Biochemist: This site on a bacterial transposase poses a mixed chemical problem: a binder must cover leucines, phenylalanines and methionines while accommodating the charged residues among them. Our starting binder is a nanobody.

The target sequence is: MTSIDLLKFMLPDFLVDHFEVVSANDTEEILHLYFEEKIKPPKEFDTLELVSKGFQDEITIQDFPLRGKLVYLHIKRRRWTNKSNGEIIKRDWTLVAKGTRMTEEFAAFLKEINR

The nanobody sequence is: EVQLVESGGGVVQPGRSLRLSCAASGFTFSDYYMHWVRQAPGKGLEWIGNIDDGGSTNYNPSLKSLVTISRDDSTNTLYLQMNSLRAEDTAIYYCARSHPRSILQLPDYWGKGTLVTVSS

In silico complex, binder last:
Amino acid sequence: MTSIDLLKFMLPDFLVDHFEVVSANDTEEILHLYFEEKIKPPKEFDTLELVSKGFQDEITIQDFPLRGKLVYLHIKRRRWTNKSNGEIIKRDWTLVAKGTRMTEEFAAFLKEINR
Amino acid sequence: EVQLVESGGGVVQPGRSLRLSCAASGFTFSDYYMHWVRQAPGKGLEWIGNIDDGGSTNYNPSLKSLVTISRDDSTNTLYLQMNSLRAEDTAIYYCARSHPRSILQLPDYWGKGTLVTVSS
Repeated sequence: MTSIDLLKFMLPDFLVDHFEVVSANDTEEILHLYFEEKIKPPKEFDTLELVSKGFQDEITIQDFPLRGKLVYLHIKRRRWTNKSNGEIIKRDWTLVAKGTRMTEEFAAFLKEINR
Repeated sequence: EVQLVESGGGVVQPGRSLRLSCAASGFTFSDYYMHWVRQAPGKGLEWIGNIDDGGSTNYNPSLKSLVTISRDDSTNTLYLQMNSLRAEDTAIYYCARSHPRSILQLPDYWGKGTLVTVSS
């Protein structure tokens, strides 16, 4: 009993606050969820004038299984350009995740998403 | 066998309050996140909120002032308190669990639901 609209409210704040669920592919053995980072620039760089520079390469992260079904998160993170010096800016996910419960799975997720 | 059995539904008048229960068995209830989800006639699923294994709650912002989720780990029971009921609260109410290690916190088991009809 799953829909993309339900996911927007059910998912943990870390995900809902920073990502949109753009699609899902649910088979008998595998659930794929596709996420795109929201366009709002990282607040840790809010003193800079940033322009959106599209997405980084998609990464795939394995989540804990769902009743034996494999679960893969496909994440497209964004990047920005600092208008003053041309530097590429990316969100620091360790700052964003501060205060979020740190399970083994979440720690591995953060490691991958911060690459 | 994991089982989630909702109860407490029925016909209620607008403006009244109602408490739903979800009896859990077949797993270590205190280890799991628990959710309430509802489905109004002809509508999609609407997430109401959850409560983690430590008792911390998160709510759908549109429902936050109207509902309270609690759990009693000694009786393996999840509760949903609903106040100031309105006709639009007519729905089937489901409880569900999710594994604490899951990043997504999607339900892996659902109850069969209990019907709440708000009617004058």

Structural biologist: All the structures and binding effects here come from computational prediction, with no laboratory measurement behind them. Numbering runs sequentially along each chain, without an antibody scheme. We compare each mutant with the baseline, the best design so far.

Biochemist: What does Pro107Leu do in the binder's CDR3 loop?

Structural biologist: It is predicted to impair binding. Proline rests against target Met10, whereas leucine loses that contact and only grazes target Leu66. Binder Leu45 and Leu104 also part from target Leu6 and Leu33, respectively, suggesting a wider disturbance.

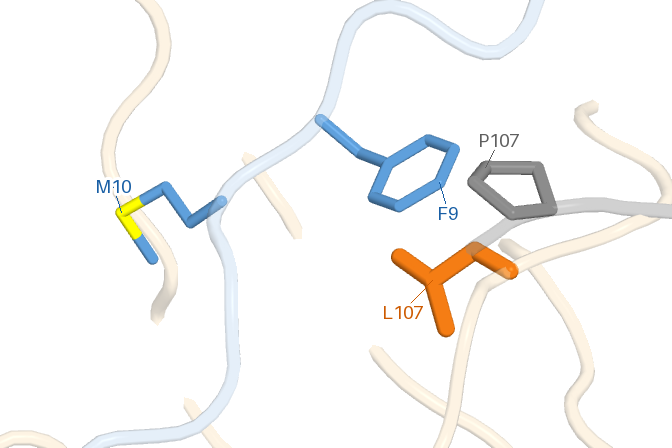
Pro107Leu near target Phe9 and Met10, with the old side chain gray, the new one orange and target residues blue. These views use one predicted model apiece and draw its polar contacts as dashes; only those that persist from model to model count as bonds in the text.

Biochemist: And Arg101Met, in the same loop?

Structural biologist: Predicted binding is weaker. Methionine still touches target Phe64 and Glu105 but cannot form arginine's salt bridge to that glutamate, which also loses contact with binder Ile103. A nonpolar side chain may be a poor neighbour for the carboxylate.

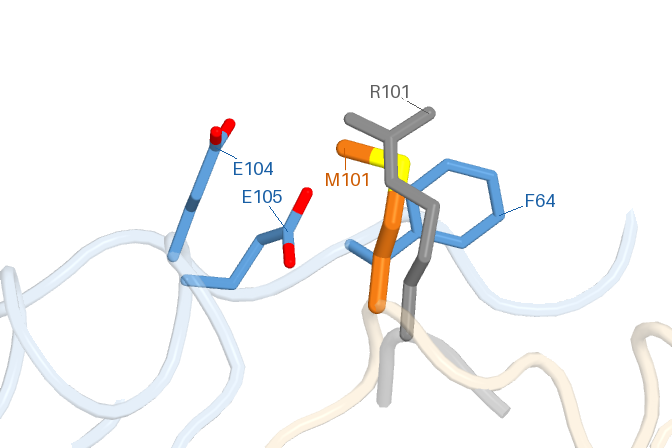
Arg101Met beside target Phe64, Glu104 and Glu105.

Biochemist: What about Ser56Ile in CDR2 together with Gln105Phe in CDR3?

Structural biologist: The pair is expected to reduce affinity. Neither residue at binder position 56 steadily touches the target. Gln105 brushes target Met10 and Pro12, while phenylalanine settles against Pro12. This mutant alone cannot tell us which swap is responsible.

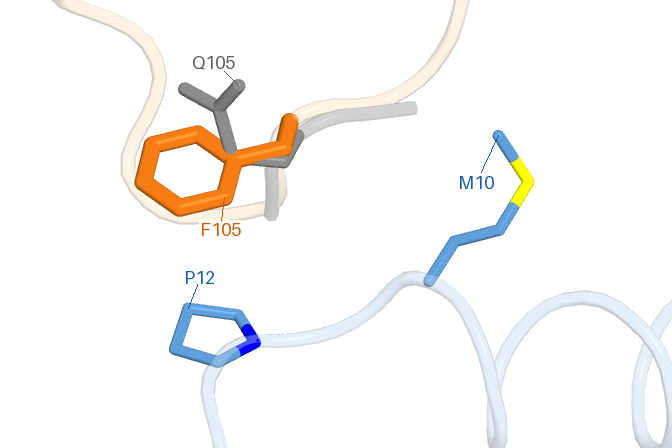
Gln105Phe beside target Met10 and Pro12.

Biochemist: How does Leu104Arg fare in CDR3?

Structural biologist: It gives a large predicted loss. Leucine nestles among target Leu11, Leu33, Phe35 and Leu73 and makes a backbone hydrogen bond to target Asp63. The mutant cannot be placed reliably, so its contacts are unknown, but burying a charge in that hydrophobic pocket is probably costly.

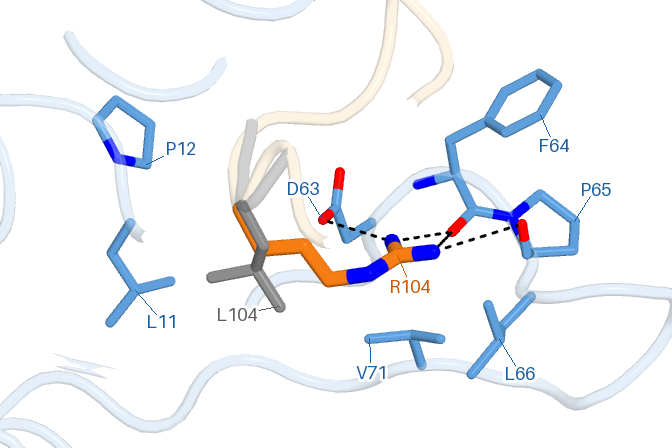
Leu104Arg with target residues including Leu11, Asp63, Phe64 and Val71.

Biochemist: Suppose we combine His99Asn and Leu104Ile in that loop?

Structural biologist: That is predicted to improve binding, and both swaps enter the baseline. Asparagine keeps histidine's contact with target Phe64. Isoleucine retains target Leu11, Leu33, Leu73 and the backbone bond to Asp63, though it loses Phe35, and binder Ser102 loses its hydrogen bond to target Asp63. The contacts offer no clear explanation, and neither swap can be credited separately.

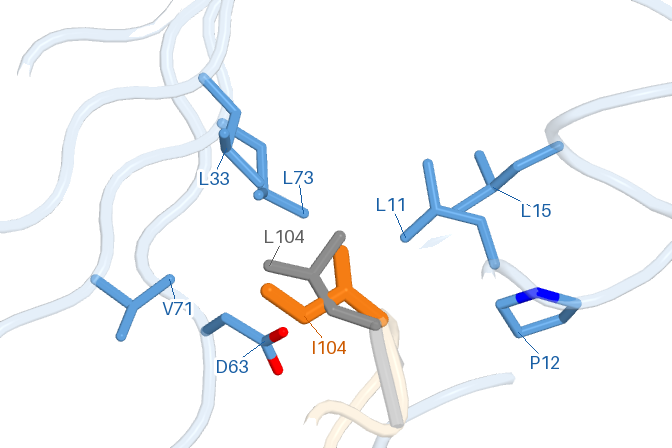
Leu104Ile with target residues including Leu11, Leu33, Asp63 and Leu73.

Biochemist: What happens next door with Ile103Pro?

Structural biologist: Predicted binding is much weaker. Isoleucine lies against target Asp63, Leu73, Glu105, Phe106 and Phe109, with a backbone hydrogen bond to Asp63. No dependable arrangement emerges for the mutant. Proline lacks an amide hydrogen and restricts the backbone, so it could disrupt both hydrogen bonding and hydrophobic packing.

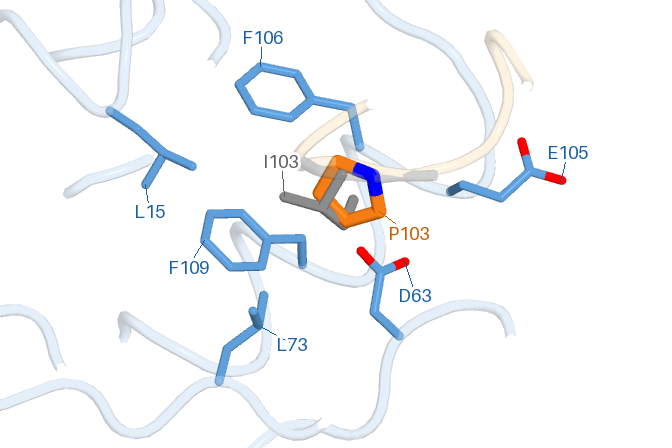
Ile103Pro with target residues including Asp63, Leu73, Phe106 and Phe109.

Biochemist: And Ser98Ala, near the start of CDR3?

Structural biologist: This swap is expected to enhance affinity and joins the baseline. Neither side chain has a lasting target contact, so removing the hydroxyl presumably acts through loop shape. Binder Tyr33 and Ser102 gain hydrogen bonds to target Arg101 and Asp63, respectively, and binder Leu106 reaches target Leu11. However, binder Leu45 leaves target Met1, binder Asn99 leaves target Phe64, and binder Asp108 loses its backbone bond to target Arg67.

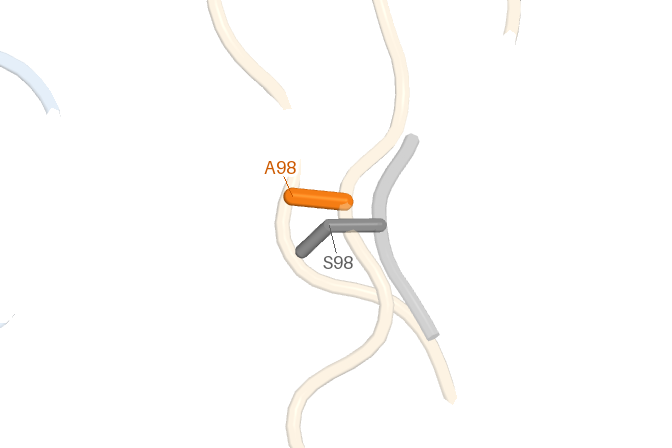
Ser98Ala, with no target residue close enough to draw.

Biochemist: What does Gln105Phe do by itself on this baseline?

Structural biologist: It is predicted to impair binding severely. Both side chains meet target Pro12. Binder Asn99 regains target Phe64, but binder Ile103 loses target Glu105 and Phe106, and binder Leu106 loses target Leu11. The bulky ring seems to unsettle its neighbours without finding a new partner.

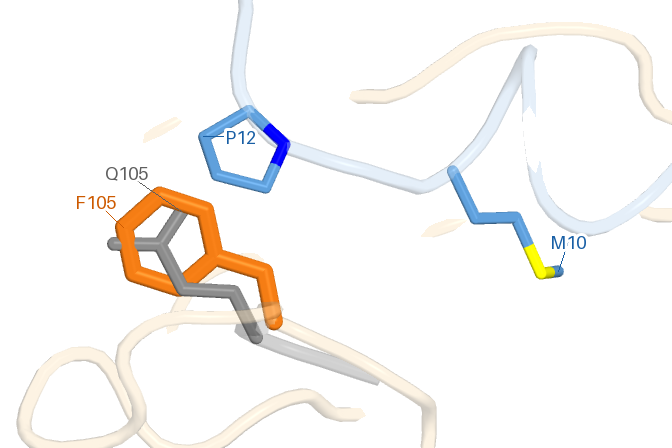
Gln105Phe near target Met10 and Pro12.

Biochemist: How about Pro100Met in CDR3?

Structural biologist: That brings a predicted gain and is carried forward. Proline scarcely reaches target Thr103, whereas methionine lies against the target's Arg101, perhaps because its flexible chain can follow the arginine's. Binder Trp47 and Asp108 pick up target Met1 and Arg67, respectively. The hydrogen bonds from binder Tyr33 and Ser102 disappear, and the binder's Arg101 loses close packing with target Glu105 while keeping the salt bridge.

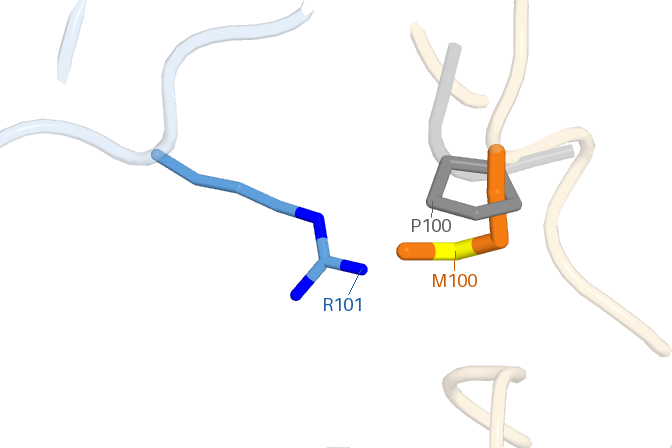
Pro100Met beside target Arg101.

Biochemist: And Met100Leu at that same position?

Structural biologist: Predicted binding becomes far weaker. Leucine only skims target Arg101 and Thr103, although neighbouring binder residues regain contacts with target Asp63 and Glu105. Hydrophobicity alone appears insufficient here, and methionine's longer, unbranched shape may be what counts.

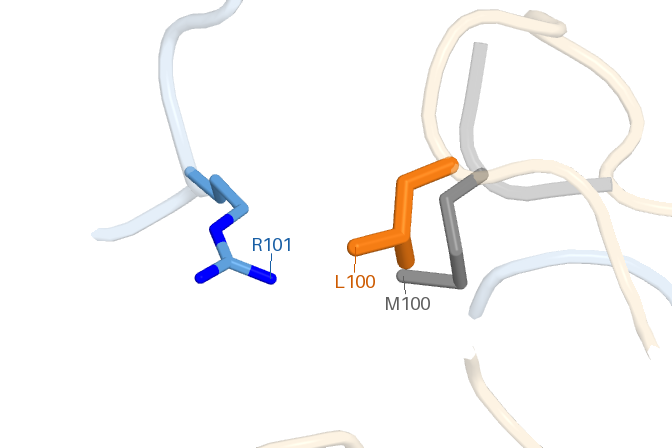
Met100Leu beside target Arg101.

Biochemist: What follows from Arg101Lys in the binder?

Structural biologist: Predicted binding is essentially unchanged, so the baseline keeps arginine. Lysine preserves the contact with target Phe64 without the salt bridge to target Glu105, suggesting that the bridge is dispensable.

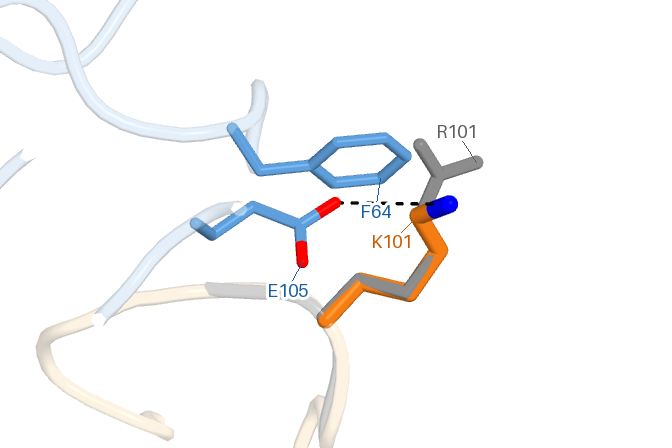
Arg101Lys near target Phe64 and Glu105.

Biochemist: What about Pro107Ala, further along CDR3?

Structural biologist: It is expected to reduce affinity. Alanine has only glancing contact with target Met10 and Leu66. Other CDR3 residues gain contacts with target Leu15, Asp63 and Phe106, but framework contacts with target Met1 and Phe9 are lost, as is the bridge to target Glu105. Since both larger and smaller replacements loosen the hold on target Met10, proline's ring probably supplies the fitting shape.

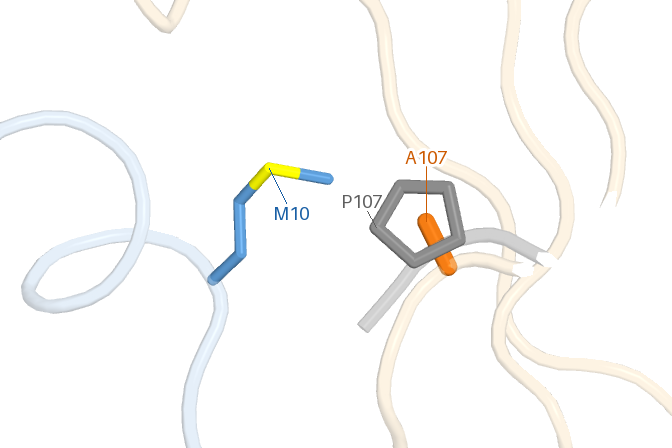
Pro107Ala beside target Met10.

Biochemist: How does the binder respond to Arg101His?

Structural biologist: Expected affinity stays about level, and arginine remains. Histidine also keeps target Phe64 and forgoes the salt bridge. Because histidine is often neutral, polarity may matter more than charge. That would fit methionine's predicted loss too, though that comparison uses an earlier baseline.

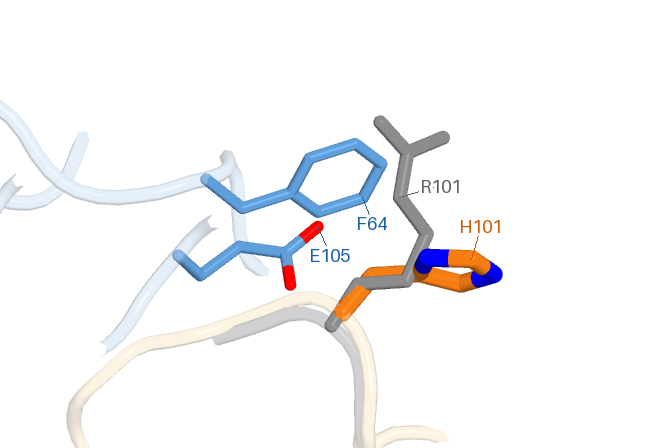
Arg101His near target Phe64 and Glu105.

Biochemist: And Leu106Trp in CDR3?

Structural biologist: The predicted loss is large. Tryptophan keeps leucine's contact with target Leu7 and adds target Met10, but binder framework residues Trp47 and Pro61 lose target Met1 and Phe9, respectively. The larger ring may wedge the framework away from the target.

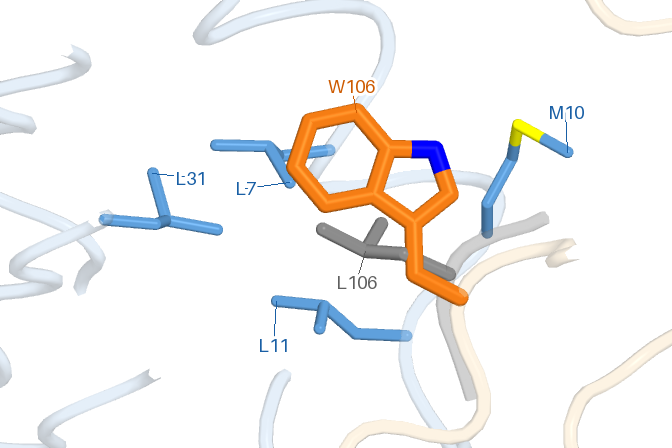
Leu106Trp among target Leu7, Met10, Leu11 and Leu31.

Biochemist: What does Tyr109Trp do at the end of that loop?

Structural biologist: It is predicted to impair binding. Either ring leans on target Arg67, a common pairing for aromatics. Binder Asp108 loses that arginine, while other loop residues gain contacts with target Met10, Glu105 and Phe106. Local crowding is possible, but the contacts leave the cause uncertain.

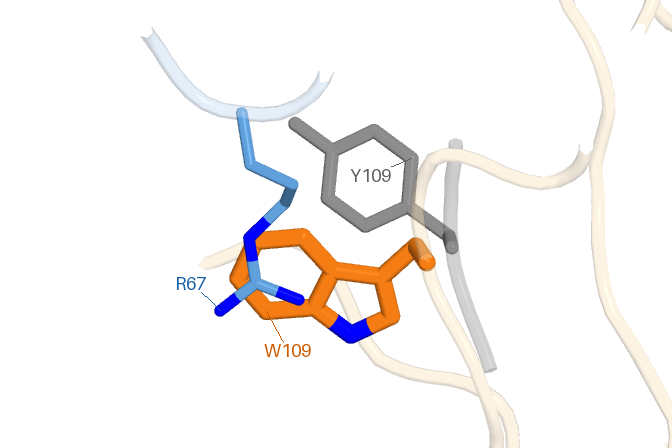
Tyr109Trp beside target Arg67.

Biochemist: And Ile104Met, in the middle of CDR3?

Structural biologist: It is expected to reduce affinity sharply. Methionine meets the same target residues, Leu11, Leu33 and Leu73, and keeps the backbone bond to Asp63. Binder Ser102 regains its hydrogen bond, but binder Asp108 and Tyr109 lose target Arg67, and binder Trp47 loses target Met1. A branched side chain may anchor the loop more firmly than a flexible one.

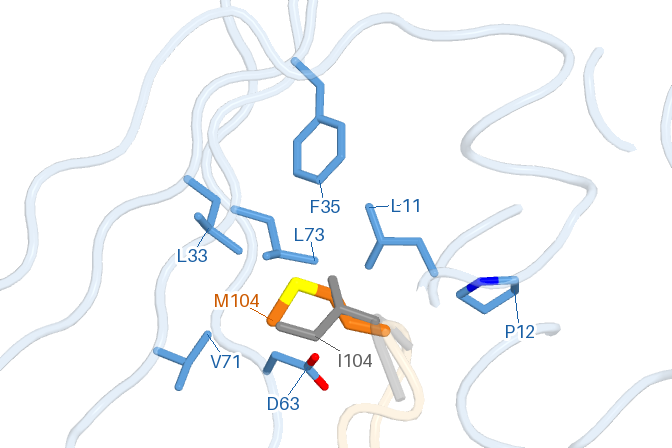
Ile104Met with target residues including Leu11, Leu33, Asp63 and Leu73.

Biochemist: Which design comes out best overall?

Structural biologist: The one carrying Ser98Ala, His99Asn, Pro100Met and Leu104Ile. Its predicted binding is far stronger than the starting nanobody's, and its interface is modelled with confidence.

Its sequence is: EVQLVESGGGVVQPGRSLRLSCAASGFTFSDYYMHWVRQAPGKGLEWIGNIDDGGSTNYNPSLKSLVTISRDDSTNTLYLQMNSLRAEDTAIYYCARANMRSIIQLPDYWGKGTLVTVSS

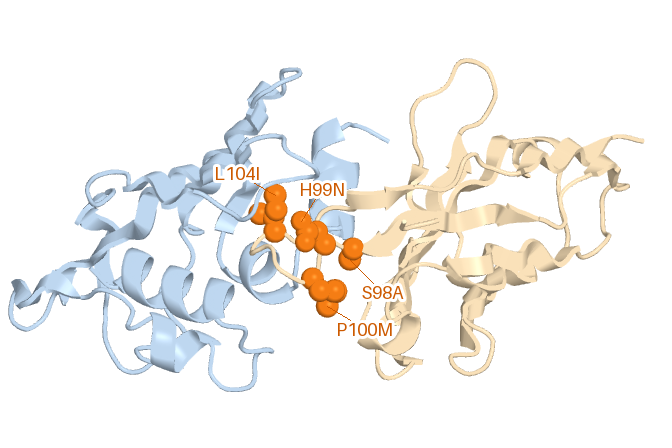
The whole final complex, with the target pale blue, the binder pale orange and side chains that differ from the start as orange spheres.

Biochemist: So what does this target want from a binder?

Structural biologist: The predictions favor branched hydrophobic residues at binder positions 103 and 104, where isoleucines cover target Leu11, Leu33, Leu73 and Phe109 and form backbone hydrogen bonds to Asp63. Binder Leu106 and Pro107 cover target Leu7 and Met10, with binder His35, Leu45, Trp47, Pro61 and Trp110 extending the interface along that helix.

Around this core, they favor a binder with alanine at 98, methionine at 100 against target Arg101, and tyrosine at 109 against target Arg67. Binder position 101 accepts arginine, lysine or histidine beside target Phe64, while Asn99 is supported only in combination with Ile104.

They disfavor proline at binder position 103, arginine or methionine at 104, leucine at 100, methionine at 101, leucine or alanine at 107, and bulkier aromatics at 105, 106 or 109. In these models, a side chain's fit within the whole loop appears to matter more than added hydrophobic surface.